# Designing an antibody Fv against a Rieske domain-containing protein

## The target and its site

The target is a Rieske domain-containing protein, possibly just one domain of it. The binder is an antibody Fv, made of heavy and light variable domains.

Target sequence: MEIKKKKDMLEKGKLVVISEKPKVIVYFDGEKYFAFNGICSHAKWPLELGTVDDCTLTCVGHGWGYNITNGECKTNPGRGLKSYMVSDDGENIIIREKDV

Starting binder: VH: DVQLQESGPSLVKPSQTLSLTCSVTGDSVDSQAWSWIRKFPGNRLEYMGYVDIEGDTYYNPSLKSRISITRDTSKNQYYLDLNSVTTEDTATYYCANDMDDYWGQGTLVTVSA VL: DIVLTQSPATLSVTPGNSVSLSCRASQSVKRNFHWYQQKSHESPRLLIKAASYLVSGIPSRFSGSGSGTDFTLSINSVETEDFGMYFCQQAQPEHLTFGGGTKLEIK

Modelled complex:
Amino acid sequence: MEIKKKKDMLEKGKLVVISEKPKVIVYFDGEKYFAFNGICSHAKWPLELGTVDDCTLTCVGHGWGYNITNGECKTNPGRGLKSYMVSDDGENIIIREKDV
Amino acid sequence: DVQLQESGPSLVKPSQTLSLTCSVTGDSVDSQAWSWIRKFPGNRLEYMGYVDIEGDTYYNPSLKSRISITRDTSKNQYYLDLNSVTTEDTATYYCANDMDDYWGQGTLVTVSA
Amino acid sequence: DIVLTQSPATLSVTPGNSVSLSCRASQSVKRNFHWYQQKSHESPRLLIKAASYLVSGIPSRFSGSGSGTDFTLSINSVETEDFGMYFCQQAQPEHLTFGGGTKLEIK
Repeated sequence: MEIKKKKDMLEKGKLVVISEKPKVIVYFDGEKYFAFNGICSHAKWPLELGTVDDCTLTCVGHGWGYNITNGECKTNPGRGLKSYMVSDDGENIIIREKDV
Repeated sequence: DVQLQESGPSLVKPSQTLSLTCSVTGDSVDSQAWSWIRKFPGNRLEYMGYVDIEGDTYYNPSLKSRISITRDTSKNQYYLDLNSVTTEDTATYYCANDMDDYWGQGTLVTVSA
Repeated sequence: DIVLTQSPATLSVTPGNSVSLSCRASQSVKRNFHWYQQKSHESPRLLIKAASYLVSGIPSRFSGSGSGTDFTLSINSVETEDFGMYFCQQAQPEHLTFGGGTKLEIK
């Protein structure tokens, strides 16, 4: 599965929903784009409502924290988020499933 | 639509275990997180705990030694057990999905000798 | 534990006027913060999630603001159906807590 999105829709410091089925959100830190599942892994809260501090995405539902660089759950190791590969063609980002 | 219904005793004696059932219709009990919340006389709410999608449980630290939340996917129910109750456990108990604002109607449980 | 202090405990208002309800946390909860309404003989319902996001189906006269420790629920032009209890809630991994509530009643 491949998702293509124009970079001008991806503001620095914001969590942006780029697909609903599957739900995928993107975070741009000013240098890199990170893409991951947009649903909290334990209680289905929408992660785009969360906050990102120091590479940690905090879900607003129960305060679970996720490392945006690799999807790992800091709060409950082993309960991380599915993350995606992101490539940049200059005008767009291209989001793909990671190789298994 | 998701619907939640509490059931169980309305009167429990001190030192006994309070056991409540939440019956879920319109969704599978293992598809969301489900919580227990209680409202004391005087309108104070207390979040008791929840069971997540994977079946892991998370409890209010003040109740941790006395509380158990479990679920049964074949019956589509989840449960509250609160051990060693006192009159201070008298409250209206709600089951709820805390994400989508689905709540049961609540059940009053009185702890009295 | 994180303590949420709601003020005032009771707020009397004439319908048509606007009000603000306050909730203060004992330490920062960032935006892990929600508002609930409970009318007489009803179960609670979620009004505002993540401090400022209005839940679908809730009238636009409700709004939320704040982050960190100080949060406000505002109701523009209170209607008679708005009377009841209002609770704030914070959500941290180790413990979710509610405030003591504000009763909104007719003046």

The site centres on two stretches, Ser41 to Trp45 and Thr58 to Trp64, bordered by Leu49, Thr51, Asp53, Asn76 and Arg79. Binder residues carry the prefix H: (heavy) or L: (light), and target residues have none. Numbering runs sequentially along each chain and follows no antibody scheme.

All structures and binding outcomes here are computer predictions, not measurements. Each design edits the incumbent, the best binder so far, and is compared with it.

## The loops around Trp45 and His62

Design 1. Will tryptophan in place of H:Gln32 and leucine in place of L:His34 let the binder engage the target more strongly, as modelled?

Result: No, far less strongly, by prediction. H:Trp32 rests against Lys44, which glutamine only grazed. L:Leu34 still meets Trp45 but loses histidine's packing against Val60 and its hydrogen bond to that residue's backbone. Leucine's side chain cannot hydrogen bond, a plausible cause, although either edit could contribute.

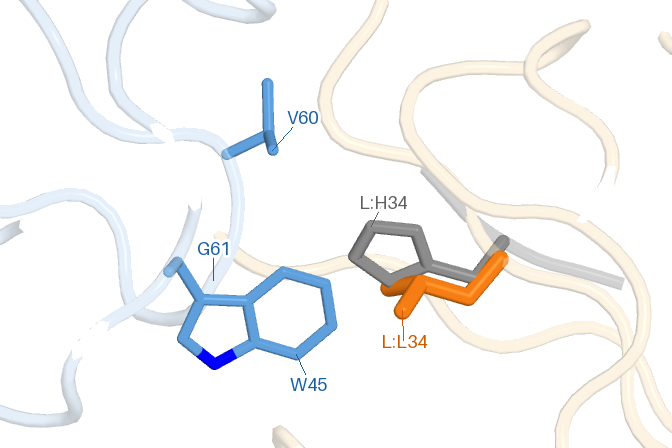
Leucine in place of L:His34 near Trp45, Val60 and Gly61, with the old side chain gray, the new one orange and target residues blue. The close-ups each come from a single predicted structure, whose polar contacts are dashed; some don't hold up in repeat predictions, and the text doesn't count them.

Design 2. Do tyrosine in place of L:Gln92 and aspartate in place of L:Pro93 reduce predicted binding?

Result: No, they increase predicted binding, and both enter the incumbent. Neither new residue does more than brush the target, and proline's packing against Gly63 disappears. However, neighbouring L:Glu94 now touches and hydrogen bonds to His62, so the benefit may come from repositioning the loop.

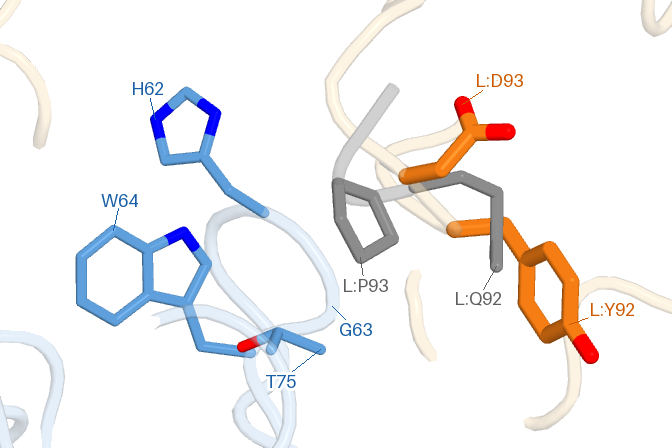
Tyrosine in place of L:Gln92 and aspartate in place of L:Pro93, near His62, Gly63 and Trp64.

Design 3. Is the variant with glycine in place of H:Ser31, tyrosine in place of H:Asp52 and proline in place of H:Met99 a stronger predicted binder than the incumbent?

Result: Yes, it is predicted to be stronger, and all three edits are kept. H:Gly31 bonds backbone to backbone with Lys44. H:Tyr52 stays against His42 but gives up aspartate's salt bridge to Arg79. H:Pro99 covers Lys44 and Trp45 as methionine did, while H:Asp98 gains packing against Trp45. Proline may steady CDR-H3, but no single edit can be credited.

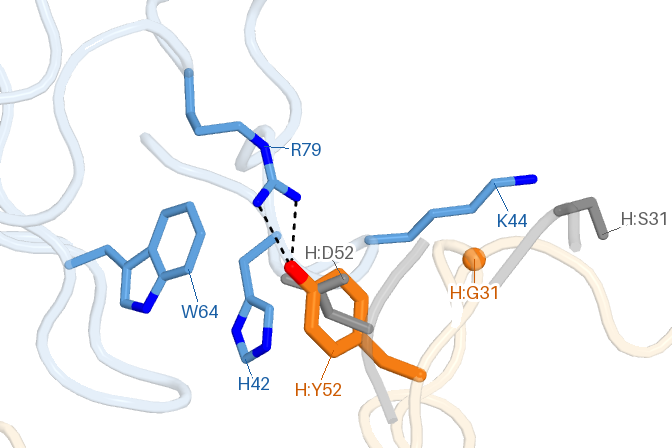
Tyrosine in place of H:Asp52 and glycine in place of H:Ser31, near His42, Lys44, Trp64 and Arg79.

Design 4. Can tryptophan in place of H:Gly31, phenylalanine in place of H:Pro99 and arginine in place of L:His34 be regarded as beneficial for modelled engagement?

Result: No, they are highly detrimental in the model. H:Trp31 trades the backbone bond to Lys44 for packing, H:Phe99 extends to Pro46, and L:Arg34 leaves Val60 to bond with the Gly61 backbone. H:Asp98 loses its hydrogen bonds to Trp45 and His62, suggesting that the added bulk disturbs the central polar contacts.

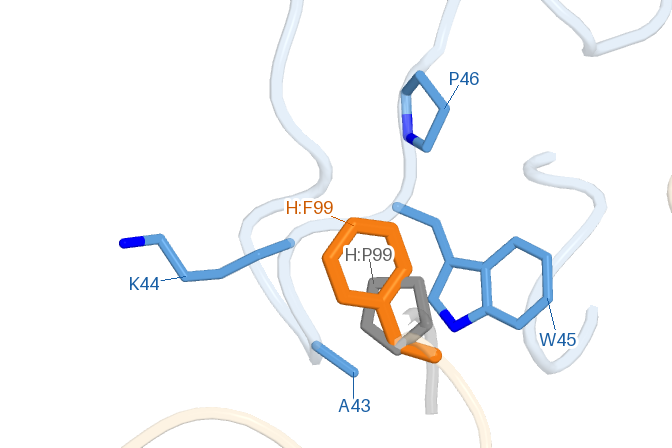
Phenylalanine in place of H:Pro99, beside Ala43, Lys44, Trp45 and Pro46.

## CDR-L3 and the stretch from Thr58 to Trp64

Design 5. Will phenylalanine in place of H:Tyr52 and alanine in place of L:Glu94 let the binder engage more strongly in the model?

Result: No, predicted engagement is weaker. H:Phe52 keeps His42 and also reaches His62, but H:Tyr50 loses its hold on His42. L:Ala94 retains the backbone bond to His62 while dropping glutamate's hydrogen bond to Trp64. Both edits remove polar groups, and either loss could matter.

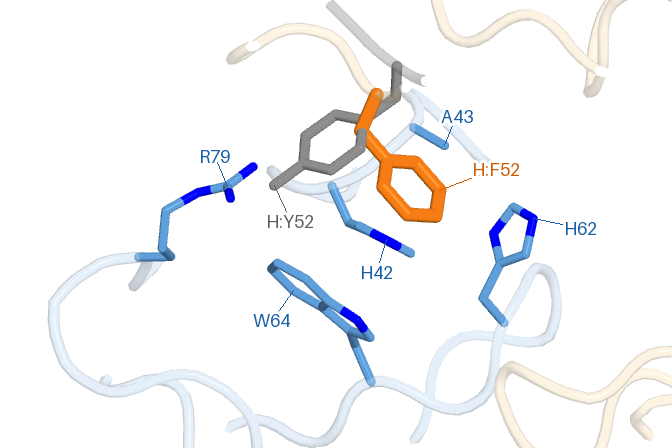
Phenylalanine in place of H:Tyr52, near His42, His62, Trp64 and Arg79.

Design 6. Do glutamate in place of L:Ala91 and phenylalanine in place of L:Tyr92 reduce modelled binding?

Result: Yes, they reduce predicted binding sharply. Where alanine only skimmed the target, L:Glu91 presses against Gly61 and bonds to the backbones of His62 and Gly63. L:Phe92 remains peripheral, like tyrosine, and L:His34 loses its packing against Val60. Fitting a larger, charged side chain here may cost more than the new bonds repay.

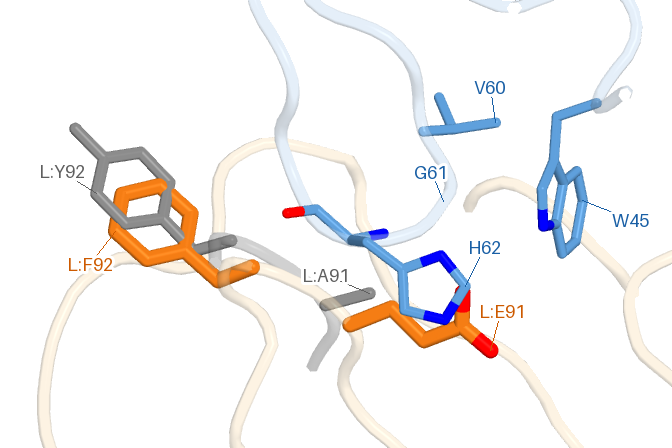
Glutamate in place of L:Ala91 and phenylalanine in place of L:Tyr92, near Trp45, Val60, Gly61 and His62.

Design 7. Is the variant with phenylalanine in place of L:Asn32 and serine in place of L:Ala91 predicted to bind more strongly than the incumbent?

Result: No, it is predicted to be much weaker. L:Phe32 spreads over Thr51, Thr58 and Val60 but cannot reproduce asparagine's hydrogen bond to the Cys59 backbone. L:Ser91 adds a bond to the Val60 backbone, while L:Arg31 loses Thr51 and L:Ala50 loses Val60. The ring may displace its neighbours as well as remove a useful bond.

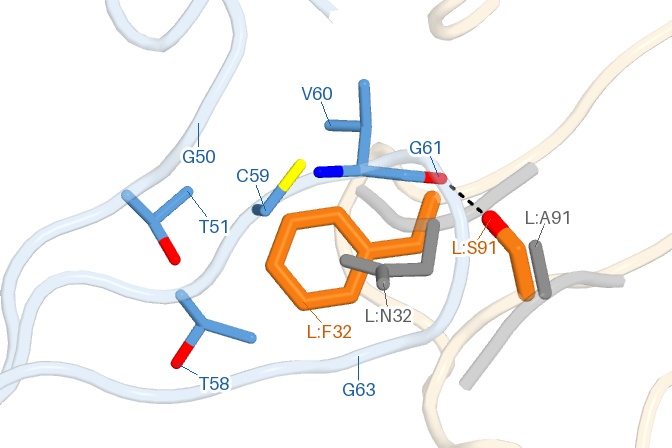
Phenylalanine in place of L:Asn32 and serine in place of L:Ala91, near Thr51, Thr58, Cys59 and Val60.

Design 8. Can methionine in place of H:Pro99, glutamine in place of L:Tyr92 and arginine in place of L:Glu94 be considered beneficial for predicted engagement?

Result: No, the model finds them very detrimental. The first two restore starting residues, with H:Met99 still against Lys44 and Trp45 and L:Gln92 hardly in contact. L:Arg94 lies against Trp64 but loses glutamate's bonds to His62 and Trp64, and H:Asp98 loses its bond to Trp45. The charge reversal is a likely contributor, though the reversions may also hurt.

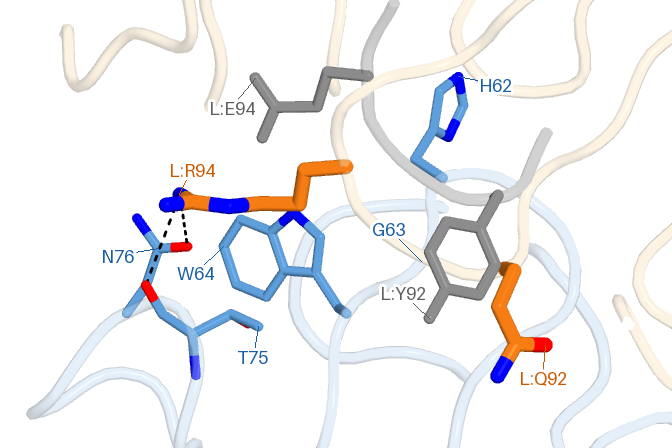
Arginine in place of L:Glu94 and glutamine in place of L:Tyr92, near His62, Gly63, Trp64 and Asn76.

## The heavy-chain loops facing His42, Lys44 and Trp64

Design 9. Will valine in place of H:Tyr52 and leucine in place of H:Asp98 give stronger modelled engagement?

Result: No, predicted engagement is far weaker. H:Val52 still meets His42, but H:Leu98 only grazes Trp45 and loses aspartate's hydrogen bonds to Trp45 and His62. Leucine has a similar shape without the carboxylate, so polarity probably matters here.

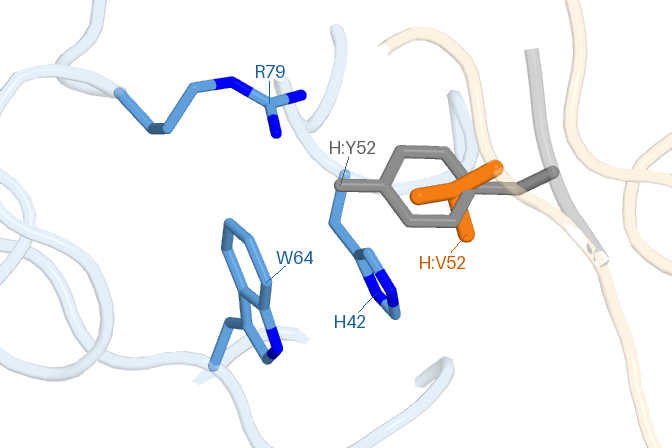
Valine in place of H:Tyr52, near His42, Trp64 and Arg79.

Design 10. Do aspartate in place of H:Tyr52 and valine in place of L:Tyr53 reduce predicted binding?

Result: No, predicted binding holds, and the incumbent stays. H:Asp52 keeps the packing against His42, adds a hydrogen bond to it and restores the Arg79 salt bridge. L:Val53 touches Leu49 as tyrosine did. Neither ring appears essential, although opposing effects could cancel.

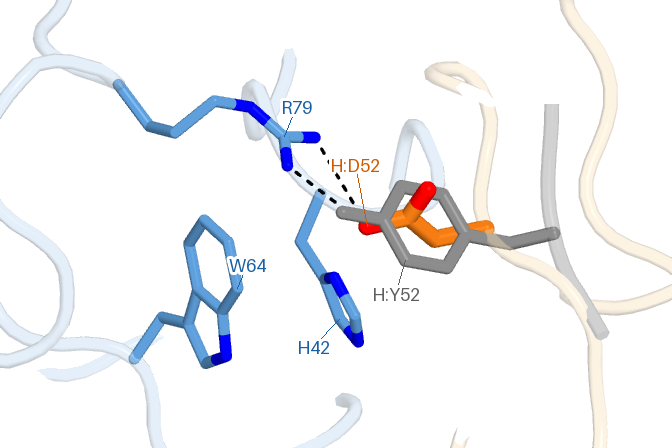
Aspartate in place of H:Tyr52, near His42, Trp64 and Arg79.

Design 11. Is the variant with glycine in place of H:Pro99, serine in place of L:Arg31 and glutamine in place of L:Glu94 a stronger predicted binder than the incumbent?

Result: No, it is much weaker in the model. L:Gln94 preserves the bonds to His62 and Trp64. However, H:Gly99 has almost no contact with Lys44 and Trp45, and L:Ser31 gives up arginine's contact with Thr51. Lost packing and a more flexible CDR-H3 could explain the drop, as could the lost charges.

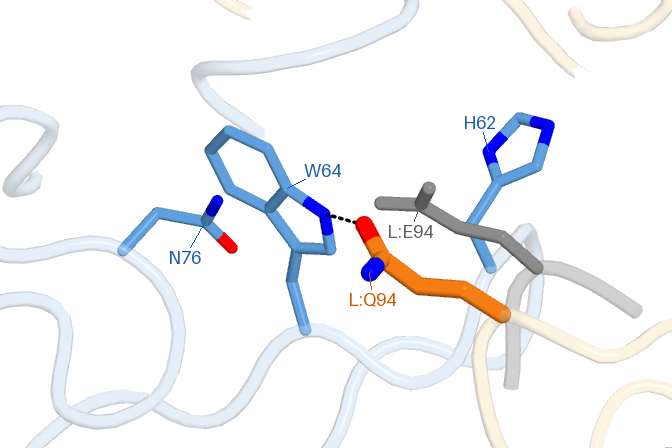
Glutamine in place of L:Glu94, beside His62, Trp64 and Asn76.

Design 12. Can phenylalanine in place of H:Ile53 and threonine in place of L:Tyr53 be regarded as beneficial for modelled engagement?

Result: Yes, they are predicted to be beneficial, and both join the incumbent. Isoleucine had no lasting contact, whereas H:Phe53 nestles against Ser41, His42, Trp64 and Arg79, and H:Tyr52 now reaches Trp64. L:Thr53 maintains the Leu49 contact. A flat ring suits aromatic and arginine neighbours, making phenylalanine the likelier contributor, although it is not tested alone.

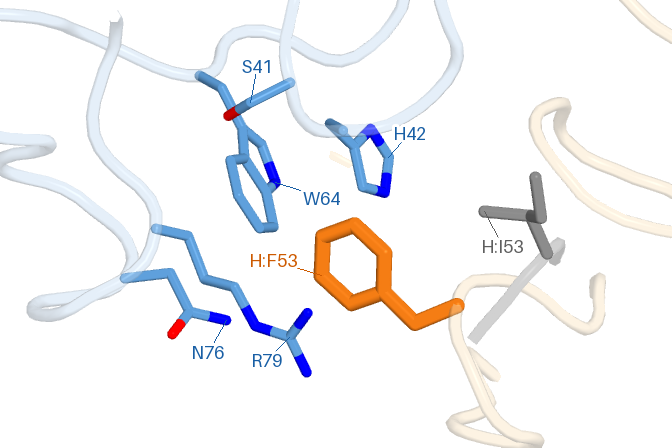
Phenylalanine in place of H:Ile53, among Ser41, His42, Trp64, Asn76 and Arg79.

Design 13. Will tryptophan in place of H:Tyr52 and alanine in place of L:Arg31 let the binder engage more strongly, as computed?

Result: No, less strongly, by prediction. H:Trp52 meets His42 and Trp64 as tyrosine did, but H:Phe53 loses Ser41, His42 and Trp64, perhaps crowded out by the larger ring. L:Ala31 also retains only a trace of arginine's contact with Thr51.

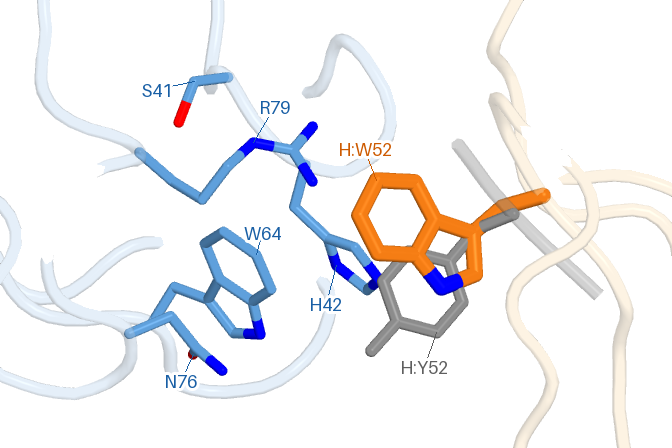
Tryptophan in place of H:Tyr52, near Ser41, His42, Trp64 and Arg79.

Design 14. Do serine in place of H:Tyr58 and serine in place of L:Leu54 reduce modelled binding?

Result: No, predicted binding holds, and the incumbent is unchanged. Neither position contacts the target consistently before or after, which probably explains the tolerance.

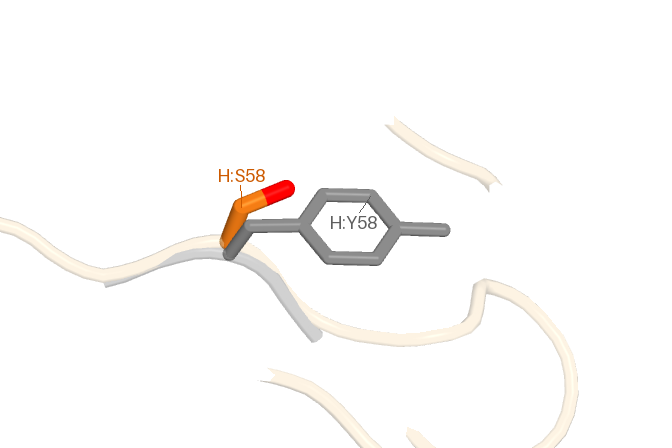
Serine in place of H:Tyr58, with no target residue close enough to be drawn.

## The polar contacts at Trp45, Cys59 and His62

Design 15. Is the variant with alanine in place of H:Asp98 and aspartate in place of L:Thr53 a stronger predicted binder than the incumbent?

Result: No, it is predicted to be far weaker. H:Ala98 still touches Trp45 but forfeits the hydrogen bonds to Trp45 and His62, as leucine did. L:Asp53 keeps the contact with Leu49, yet putting a charge beside that hydrophobic side chain may add to the loss.

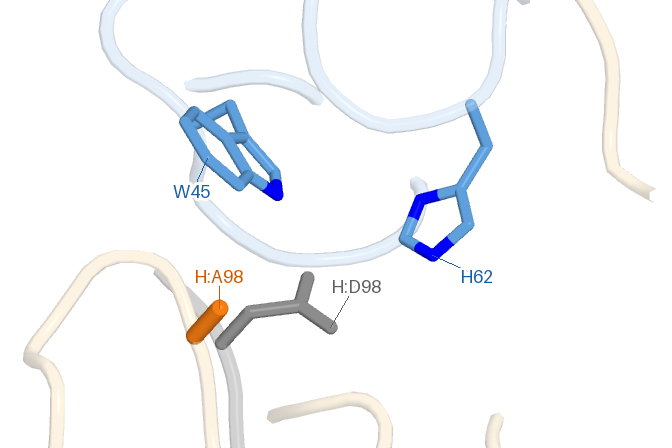
Alanine in place of H:Asp98, beside Trp45 and His62.

Design 16. Can aspartate in place of L:Asn32 and asparagine in place of L:Asp93 be considered beneficial for predicted engagement?

Result: No, they are strongly detrimental in the model. The binder cannot be placed reliably, so the new contacts are unknown. L:Asn32 bonds to the Cys59 backbone, while L:Asp93 only brushes His62 and Gly63. If asparagine serves as the hydrogen bond donor, a charged aspartate could not replace it.

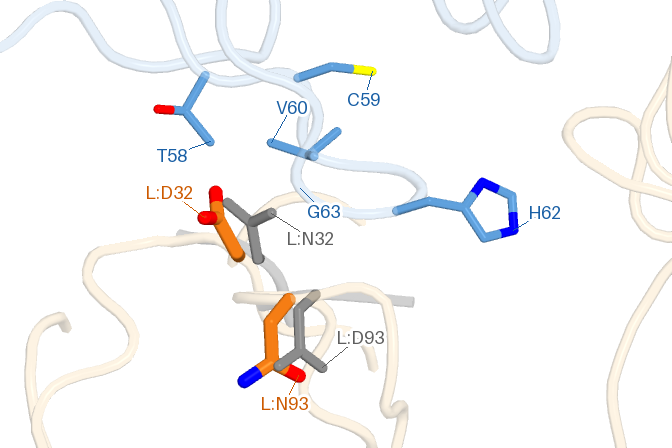
Aspartate in place of L:Asn32 and asparagine in place of L:Asp93, near Cys59, Val60, His62 and Gly63.

Design 17. Will threonine in place of H:Asp98, phenylalanine in place of L:Arg31 and threonine in place of L:Glu94 give stronger modelled engagement?

Result: No, predicted engagement is much weaker. The binding arrangement is too uncertain for contacts to explain why. The edits remove the arginine that lies against Thr51 and the carboxylates that bond to Trp45, His62 and Trp64, so several supports may fail together.

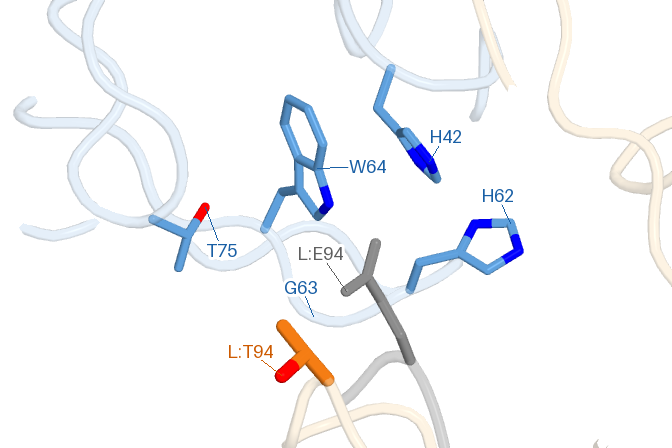
Threonine in place of L:Glu94, near His42, His62, Gly63 and Trp64.

Design 18. Do leucine in place of H:Phe53 and aspartate in place of L:Glu94 reduce predicted binding?

Result: Yes, they reduce predicted binding. H:Leu53 keeps only Arg79 of phenylalanine's partners. L:Asp94 retains the backbone bond to His62 and adds a hydrogen bond to that residue, but loses Trp64. Both smaller side chains appear to fall short of the tryptophan.

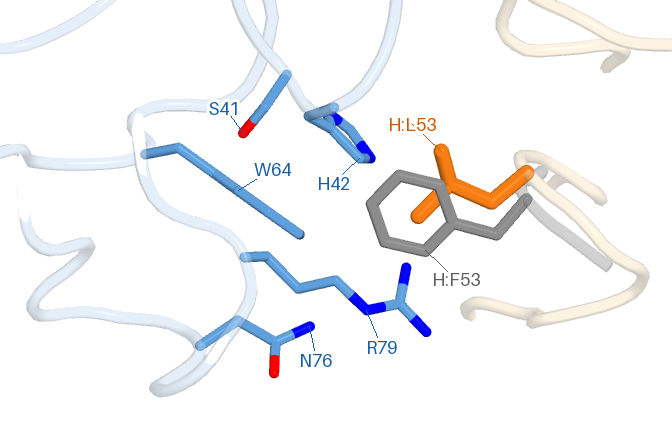
Leucine in place of H:Phe53, near Ser41, His42, Trp64 and Arg79.

## The resulting interface

The best binder overall is design 12, with a confidently modelled interface and far stronger predicted binding than the start. It carries forward H:Gly31, H:Tyr52, H:Phe53, H:Pro99, L:Thr53, L:Tyr92 and L:Asp93.

Final binder: VH: DVQLQESGPSLVKPSQTLSLTCSVTGDSVDGQAWSWIRKFPGNRLEYMGYVYFEGDTYYNPSLKSRISITRDTSKNQYYLDLNSVTTEDTATYYCANDPDDYWGQGTLVTVSA VL: DIVLTQSPATLSVTPGNSVSLSCRASQSVKRNFHWYQQKSHESPRLLIKAASTLVSGIPSRFSGSGSGTDFTLSINSVETEDFGMYFCQQAYDEHLTFGGGTKLEIK

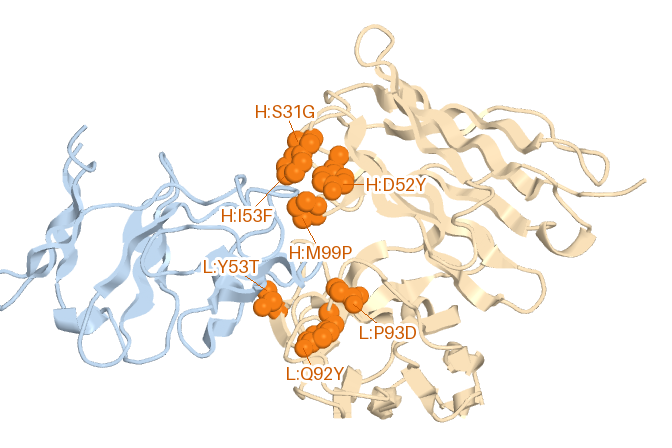
The whole final complex, with the target pale blue, the binder pale orange and side chains that differ from the start as orange spheres.

## What this target wants from a binder

Because the edits come in groups, preferences at individual positions are inferences.

At the centre, the predictions favor well-placed polar groups: H:Asp98 for Trp45 and His62, L:Glu94 for His62 and Trp64, L:Asn32 for the Cys59 backbone, and L:His34 for the Val60 backbone. Every design that replaces one of them has weaker predicted binding.

Around His42, Trp64 and Arg79, they favor the aromatic cluster of H:Tyr50, H:Tyr52 and H:Phe53, with H:Glu54 pairing with Arg79. Aspartate at H:52 appears tolerable, though it is tried only without H:Phe53.

Elsewhere, they favor compact H:Pro99 against Lys44 and Trp45, small residues at H:31 and L:91, and long L:Arg31 against Thr51, beside the salt bridge from L:Lys30 to the target's Asp53. An uncharged side chain at L:53 suits Leu49. L:Tyr92 and L:Asp93 seem to help indirectly, while H:58 and L:54 tolerate serine.

The predictions disfavor trading central hydrogen bonds for hydrophobic bulk, crowding H:Phe53 with tryptophan, and placing charge at L:32 or L:91. Extra contacts do not ensure a better prediction when they come at the expense of existing ones.